# Tuning a minibinder against a Marinobacterium virion structural protein

The target is a virion structural protein from Marinobacterium.

Target sequence: MATNSNFKLHTDAALTTEMTSIKDLAHNANLNDNPKDFIVYLGNKIDDPLDAGSITLLNETNPDVDPILFYAEDVAPGAGHSVNEITLALSAAALGTNNAGDPLPLGTRVRSGVSNAVAIHVRSINTVTELSISDEIEFWLSSTIETETAALP

Starting binder sequence: QERSEEEEELDEFLAELENRNPDDFTREDLLEIMEEFAERFGEKLELTFIRSSIDEADIFRALIRELRERR

In silico complex, binder last:
Amino acid sequence: MATNSNFKLHTDAALTTEMTSIKDLAHNANLNDNPKDFIVYLGNKIDDPLDAGSITLLNETNPDVDPILFYAEDVAPGAGHSVNEITLALSAAALGTNNAGDPLPLGTRVRSGVSNAVAIHVRSINTVTELSISDEIEFWLSSTIETETAALP
Amino acid sequence: QERSEEEEELDEFLAELENRNPDDFTREDLLEIMEEFAERFGEKLELTFIRSSIDEADIFRALIRELRERR
């Protein structure tokens, strides 16, 4: 077991370009240039349809019962940004109805393989009026375990 | 030709930055560059990087990309 998740965020649905910086966003603090919508793709391309090599994410605490949560976290509260700037959704339409700052349930299982990649729609609304450089907003998963997909019922 | 004066000033601003080594900047240096840009061109920029281990050279490259879009 590696210390890092084998599931990564990518810029593309084919999972060919892993994100080292999910999004470089420039905001003109003098104007309302919001929202900025984009998609990130959560997945692992290592096992496209092989049962023995395929892995599945499960919620750690109550696997197969509780959903896996994807969420924004503010690692520097009070530094100018907050998770309330970020709305997450599984579709573009749901960006208009989901609540900013809420975690996004991904279901009880997320499987490896390109065809199982999860498209996560993101809406960013930046209301900072000061000139700054920020890296305080991060994307996280709830605590998960990874198991070989073939070992599940 | 009237409109090219501001564009020419931006070209000169960018040319000076593009001659610099990206590895030479602290975060404070980058904020000073952004402050100078705001003073001369009227735009206060806020740069946000989500889920990144980002160093100052990467911030500088992102800033240059943003300024180039203003040409």

All structures and outcomes here are computed rather than measured, with the effect of each substitution inferred from a model of the interface.

## 1. What does p.Ile50Val do?

In the starting binder, our first parent sequence, loop residue Ile50 rests against target Ile137 and Phe139 and forms backbone hydrogen bonds with target Ile22 and Lys23.

Prediction: The substitution is deleterious, and the candidate cannot be placed reliably on the target. Valine is one carbon shorter and may fill this hydrophobic site less well.

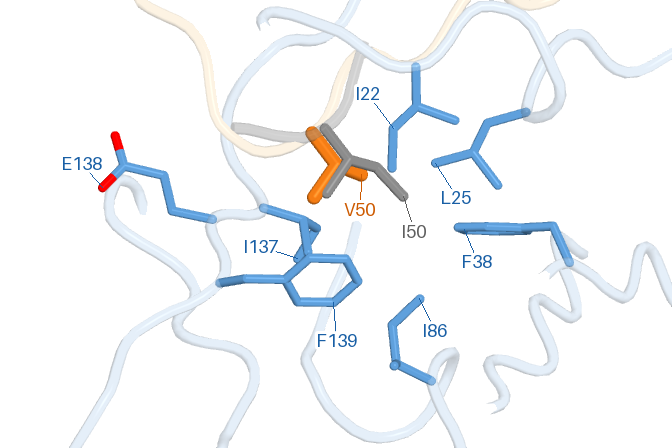
The p.Ile50Val site, with the old side chain in gray, the new one in orange and target residues, including Ile137 and Phe139, in blue. Each close-up shows one of several predicted models, with close polar atoms joined by dashes; the text counts only contacts that most of the models share.

## 2. How do p.Leu45Val and p.Leu47Val affect the binder's strand?

Both leucines hydrogen-bond to the backbone of target Ser132. Leu47 also pairs with target Ser134 and touches Ala26.

Prediction: A much weaker binder is expected, with no dependable binding arrangement. Valine generally suits strands, so the trouble may be the loss of leucine's reach at either position.

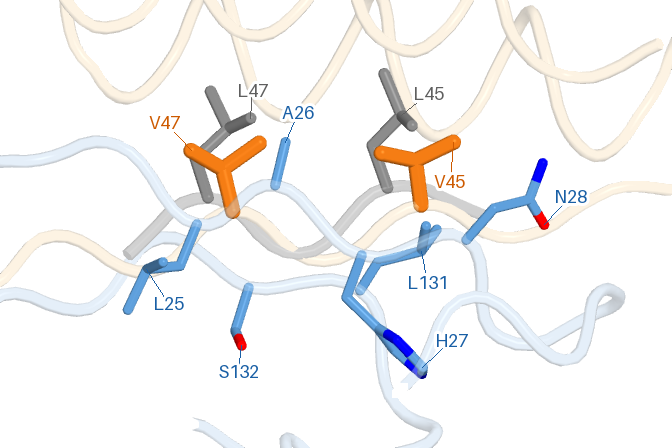
Binder substitutions p.Leu45Val and p.Leu47Val beside target Ala26, Leu131 and Ser132.

## 3. What happens with p.Arg27Asn and p.Met34His?

These residues of the binder's second helix both touch target Ile133. Arg27 also forms a salt bridge with target Asp135, and Met34 meets target Leu131.

Prediction: The pair is strongly deleterious and leaves the complex uncertain. Shorter, polar side chains probably cover this hydrophobic patch poorly, though the two effects cannot be separated.

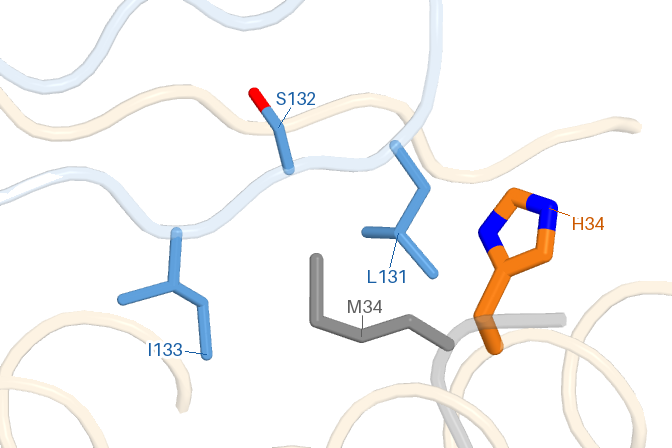
The p.Met34His site with target Leu131, Ser132 and Ile133.

## 4. What follows from p.Lys44Asn and p.Leu45Ala?

Binder Lys44, in the loop before the strand, lies against target Ala29 and Asn30 and hydrogen-bonds to the backbones of Ala29 and Thr129. Binder Leu45 pairs with target Ser132.

Prediction: This candidate is expected to bind far more weakly, and its position is unresolved. Trimming both side chains may remove support where the strand begins.

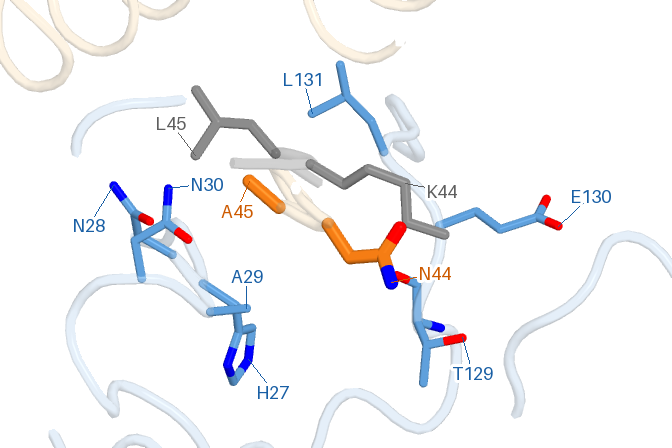
Substitutions p.Lys44Asn and p.Leu45Ala near target Ala29, Asn30 and Thr129.

## 5. How does the interface respond to p.Thr48Asp and p.Ile54Asp?

Binder Thr48 pairs its backbone with target Leu25. Ile54, in the loop after the binder's strand, only grazes target Ser21 and Asp135.

Prediction: The effect is strongly deleterious, with no trustworthy contacts to inspect. Aspartate is a poor strand former, and a negative charge at position 54 might also repel target Asp135.

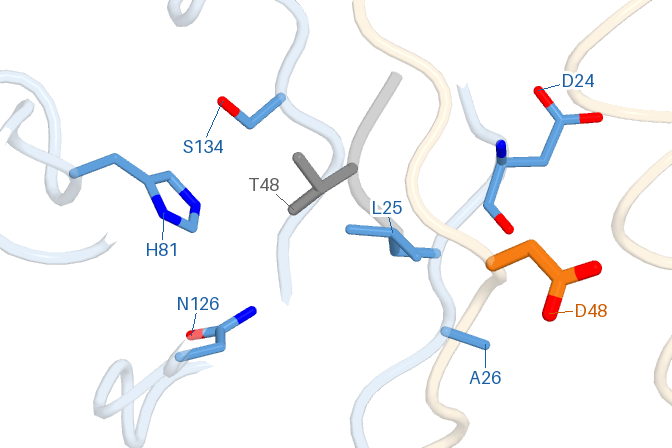
The p.Thr48Asp candidate overlaid on the parent's pose, with target Leu25, His81 and Ser134.

## 6. What is the effect of p.Leu47Asp and p.Phe49Asp?

Besides pairing with the target backbone, binder Leu47 touches target Ala26, while binder Phe49 lies against target Asp24 and Ile133.

Prediction: Modelled binding is much weaker, and no clear binding mode emerges. Two acids in place of hydrophobic side chains would plausibly sacrifice packing and bring like charges near target Asp24.

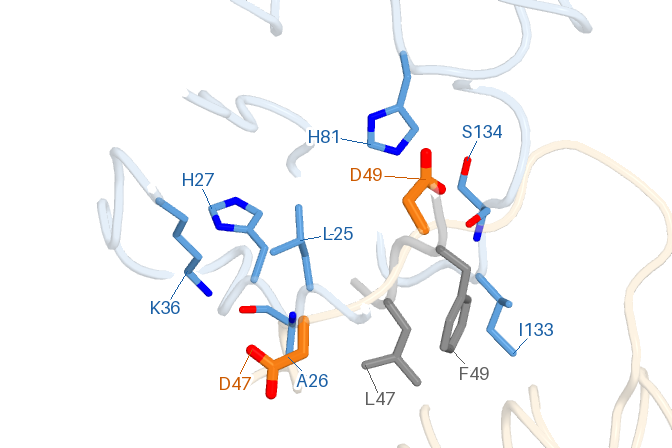
Substitutions p.Leu47Asp and p.Phe49Asp overlaid on the parent's pose, near target Ala26, Ile133 and Ser134.

## 7. How do p.Arg27His and p.Ile50Leu fare?

Binder Arg27 contacts target Ile133 and Asp135, and binder Ile50 sits against target Ile137 and Phe139.

Prediction: Together they are deleterious. Leu50 reaches additional target residues, Leu25 and Phe38, but loses the backbone bonds that Ile50 makes. His27 keeps target Ile133 without the salt bridge, and binder Glu46 stops packing against the target's own His27. These losses may outweigh the added hydrophobic contact.

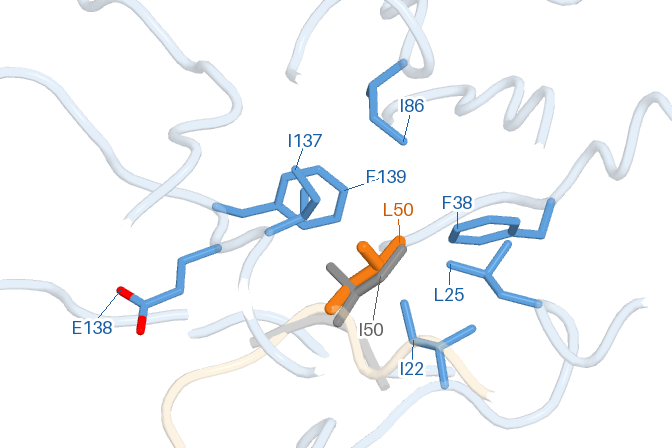
The p.Ile50Leu site among target Leu25, Phe38, Ile137 and Phe139.

## 8. What comes of p.Glu35Arg and p.Leu47Trp?

Glu35, on the binder's second helix, leans on target Leu131. The side chain of binder Leu47 meets target Ala26.

Prediction: The candidate is expected to be a weaker binder, and its placement is uncertain. Tryptophan may be too bulky here, although the charge reversal could also contribute.

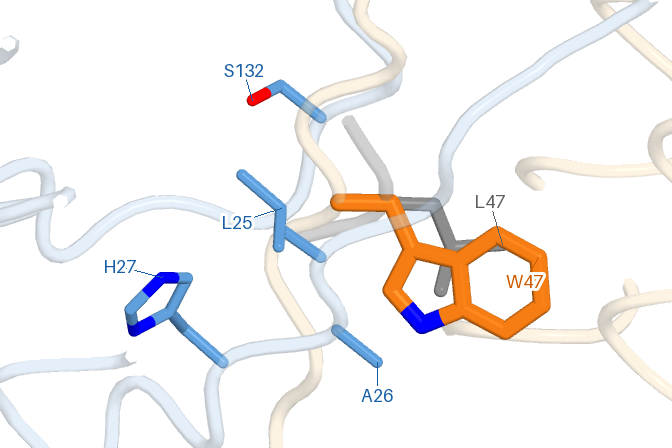
The p.Leu47Trp site with target Leu25, Ala26, His27 and Ser132.

## 9. What does p.Leu47Tyr do on its own?

Only binder Leu47 changes, at its strand position beside target Ala26, Ser132 and Ser134.

Prediction: Tyrosine is deleterious, again without a reliable model of the complex. This isolates position 47 and suggests that a large aromatic ring fits less comfortably than leucine.

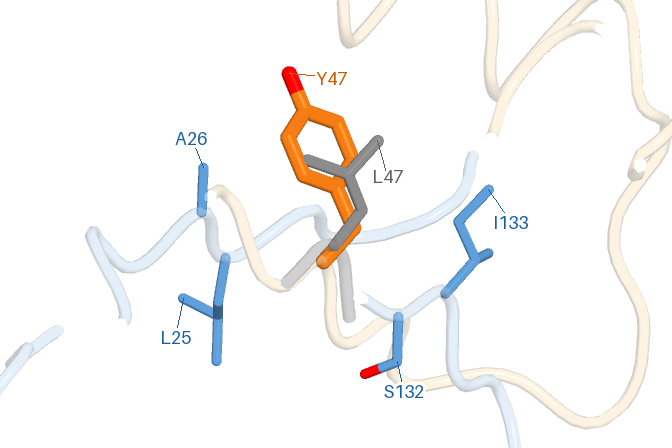
The p.Leu47Tyr site beside target Ala26, Ser132 and Ile133.

## 10. What changes with p.Lys44His and p.Glu46Leu?

Binder Lys44 lies along target Ala29 and Asn30. In the binder's strand, Glu46 contacts target His27 and Val128 and hydrogen-bonds to His81, Asn126 and Ser132.

Prediction: Weaker binding is expected, so the starting design remains the parent sequence. His44 hydrogen-bonds to target Asn28 and Asn30 but no longer to Thr129. Leu46 touches target His27, Ala29, Val128 and Glu130, giving up glutamate's side-chain hydrogen bonds. The contacts do not reveal which exchange is costly.

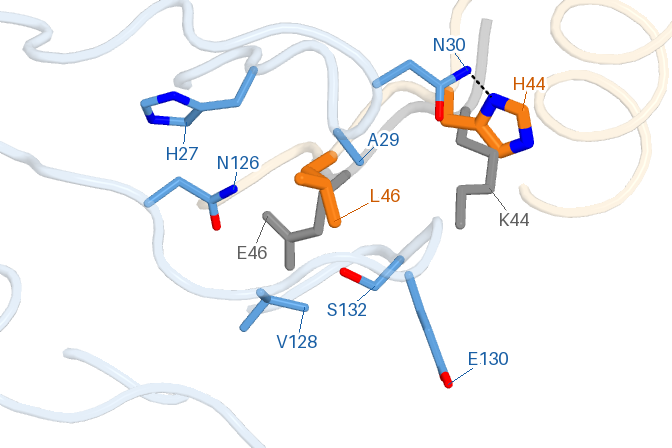
Substitutions p.Lys44His and p.Glu46Leu with target His27, Ala29, Asn30 and Val128.

## 11. Where do p.Glu46Val and p.Ser52Gly lead?

Binder Glu46 makes its hydrogen bonds to target His81, Asn126 and Ser132, while binder loop residue Ser52 just brushes target Thr20.

Prediction: The pair is beneficial and becomes part of the parent sequence. Val46 keeps the backbone bond to target His27 and nestles against Asn126 and Val128, while Gly52 has no lasting contact. Binder Lys44 gains a backbone bond to target Asn28 and binder Leu47 reaches target Ile133, though the salt bridge to target Asp135 disappears. Valine's preference for strands may help, but glycine could share the credit.

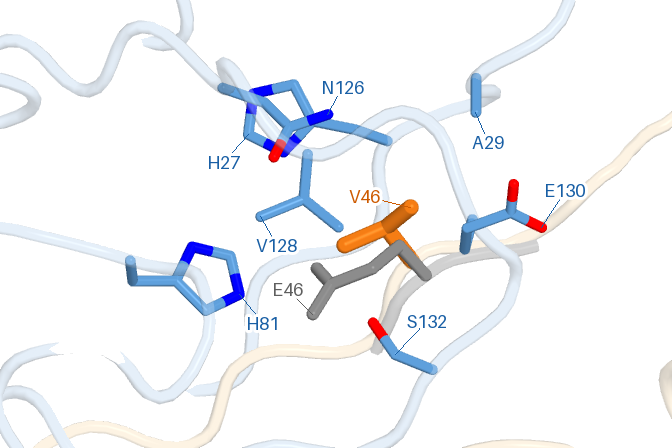
The p.Glu46Val site near target His27, Asn126 and Val128.

## 12. How do p.Thr48Leu and p.Gly52Tyr compare with the parent sequence?

Binder Thr48 pairs with target Leu25 through its backbone, and binder Gly52 has no regular partner.

Prediction: This is expected to be a weaker binder. Leu48 gains packing with target Leu25, His81, Ser134 and Ile137, and Tyr52 with target Met1, Thr20 and Ile22. However, binder Lys44, Val46 and Phe49 lose contacts with target Asn28, Asn126 and Ile22, respectively. The added bulk may shift the strand.

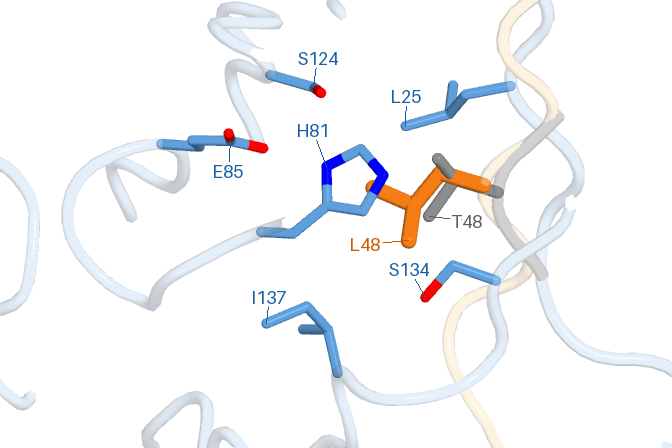
The p.Thr48Leu site among target Leu25, His81, Ser134 and Ile137.

## 13. What results from p.Leu47Met and p.Ile50Lys?

Binder Leu47 now touches target Ala26 and Ile133. Binder Ile50 meets target Ile137, Glu138 and Phe139 and bonds to the backbone of Lys23.

Prediction: The combination is deleterious. Met47 retains only its backbone bonds, while Lys50 touches target Ile22 and Phe139 but loses Lys23, Ile137 and Glu138. Flexible side chains may fit less snugly, and a charge probably suits the hydrophobic site poorly.

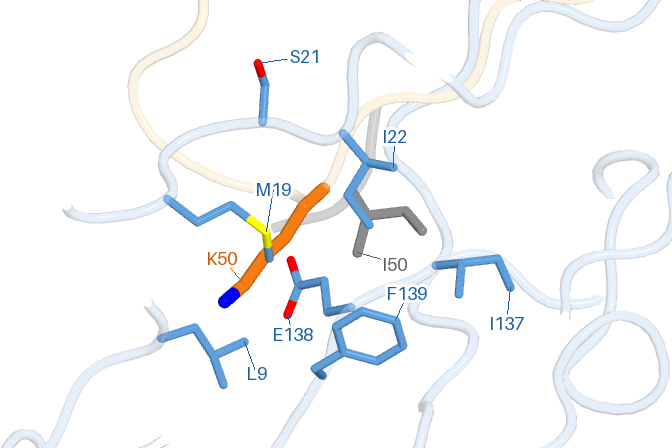
The p.Ile50Lys site with target Ile22, Ile137, Glu138 and Phe139.

## 14. What does p.Ile50Phe do?

Binder Ile50, still beside target Ile137, Glu138 and Phe139, is the only residue replaced.

Prediction: A stronger binder is expected, and Phe50 is carried forward. It keeps the backbone bond to target Lys23 and packs among Lys23, Leu25, Phe38, Ile86, Ile137 and Phe139. Binder Phe49 and Arg51 also gain contacts with target Asp135 and Thr20, respectively. The ring appears to fill the pocket while preserving backbone pairing, which the Leu50 candidate loses.

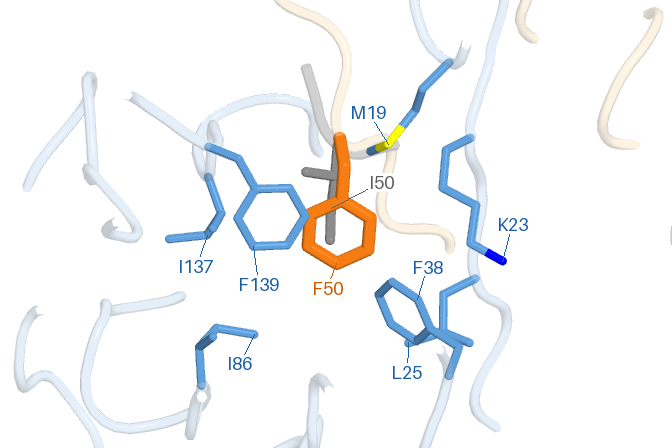
The p.Ile50Phe site among target Leu25, Phe38, Ile86, Ile137 and Phe139.

## 15. How do p.Glu35Met and p.Ala62Pro play out in the helices?

Binder Glu35 touches target Leu131, and Ala62, in the binder's third helix, touches target Asp24.

Prediction: The pair is strongly deleterious. Both new residues keep those partners. Binder Phe49 loses target Asp135, binder Glu43 gains a hydrogen bond to target Asn28, and binder Glu66 no longer sits close to target Asp24. These small shifts hardly explain the drop, but proline, lacking a backbone amide hydrogen, may disrupt the helix.

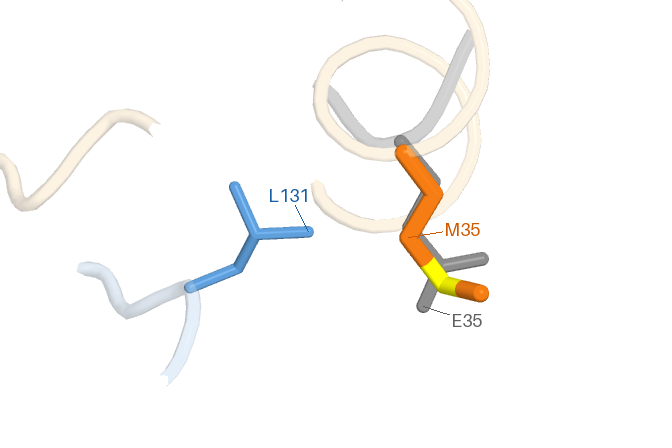
The p.Glu35Met site beside target Leu131.

## 16. What is the effect of p.Ser53Glu?

Binder loop residue Ser53 makes only glancing contact with target Asp135.

Prediction: The substitution is essentially neutral and is not kept. Glu53 finds no consistent partner, which probably explains why its charge matters little.

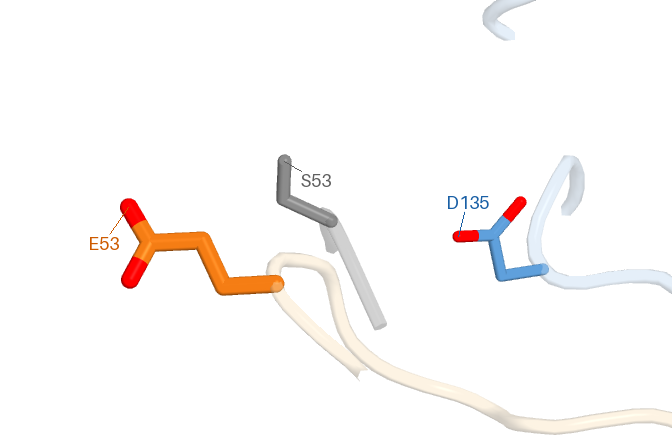
The p.Ser53Glu site with target Asp135.

## 17. What happens with p.Met34Trp and p.Glu66Asp?

Binder Met34 covers target Leu131 and Ile133. Glu66, in the binder's third helix, touches target Ala26 and sits near the similarly charged Asp24.

Prediction: Far weaker binding is expected, with no well-defined complex. Tryptophan may crowd the hydrophobic patch, or the shorter aspartate may weaken the helix and its packing.

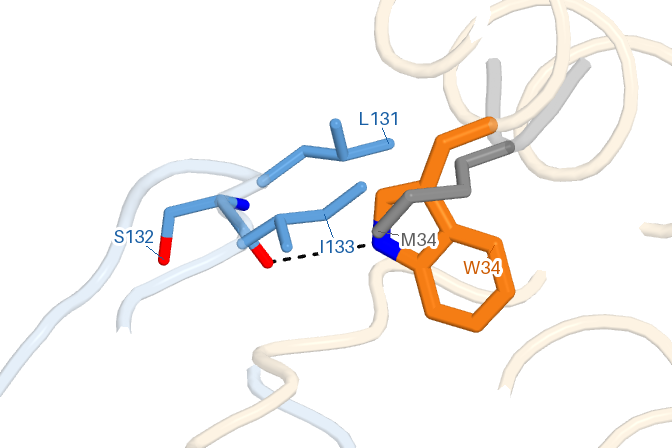
The p.Met34Trp site with target Leu131, Ser132 and Ile133.

## 18. How do p.Thr48Ile and p.Arg51Gly fare?

Binder Thr48 pairs with target Leu25. In the following loop, binder Arg51 leans on target Thr20 and hydrogen-bonds to its backbone.

Prediction: The pair is beneficial, and both substitutions are kept. Ile48 preserves the pairing and adds contact with target His81, while Gly51 only skims the target. Binder Val46 now packs against target His27, and binder Ile54 against target Ser21. Isoleucine branches near the backbone like threonine, which may suit the strand better than leucine or aspartate. Glycine may also let the loop settle.

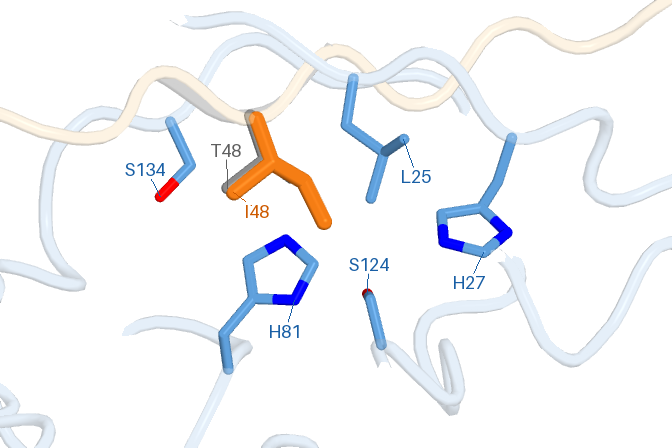
The p.Thr48Ile site near target Leu25, His27 and His81.

## What does this target want from a binder?

The best design combines p.Glu46Val, p.Thr48Ile, p.Ile50Phe, p.Arg51Gly and p.Ser52Gly, and is predicted to be a much stronger binder than the start.

Final binder sequence: QERSEEEEELDEFLAELENRNPDDFTREDLLEIMEEFAERFGEKLVLIFFGGSIDEADIFRALIRELRERR

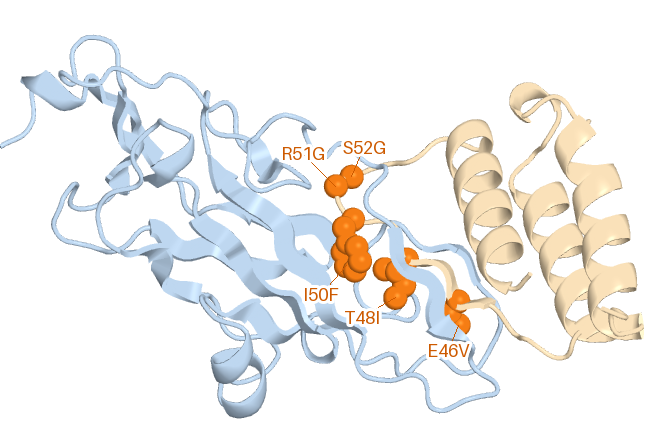
The final complex, with the target in pale blue, the binder in pale orange and side chains that differ from the start as orange spheres.

The predictions favor a binder whose residues 44 to 50 pair through the backbone with two target segments, Lys23 to Ala29 and Ser132 to Ser134. The clearest side-chain preference is for phenylalanine at binder position 50, in the hydrophobic pocket around target Leu25, Phe38, Ile86, Ile137 and Phe139. Leucine is favored at 47. Strand-forming valine at 46 and isoleucine at 48 also look suitable, although each arrives alongside a loop glycine that may contribute.

Around this strand, the best model keeps binder Lys44, Leu45 and Phe49, covers target Ile133 with binder Arg27, Leu31, Met34 and Ile59, and bridges binder Arg65 to target Asp24. The predictions disfavor valine at 50 and tyrosine at 47. With less certainty, because the substitutions come in pairs, they also argue against aspartate in the strand, lysine at 50, histidine or tryptophan at 34, and proline in the third helix.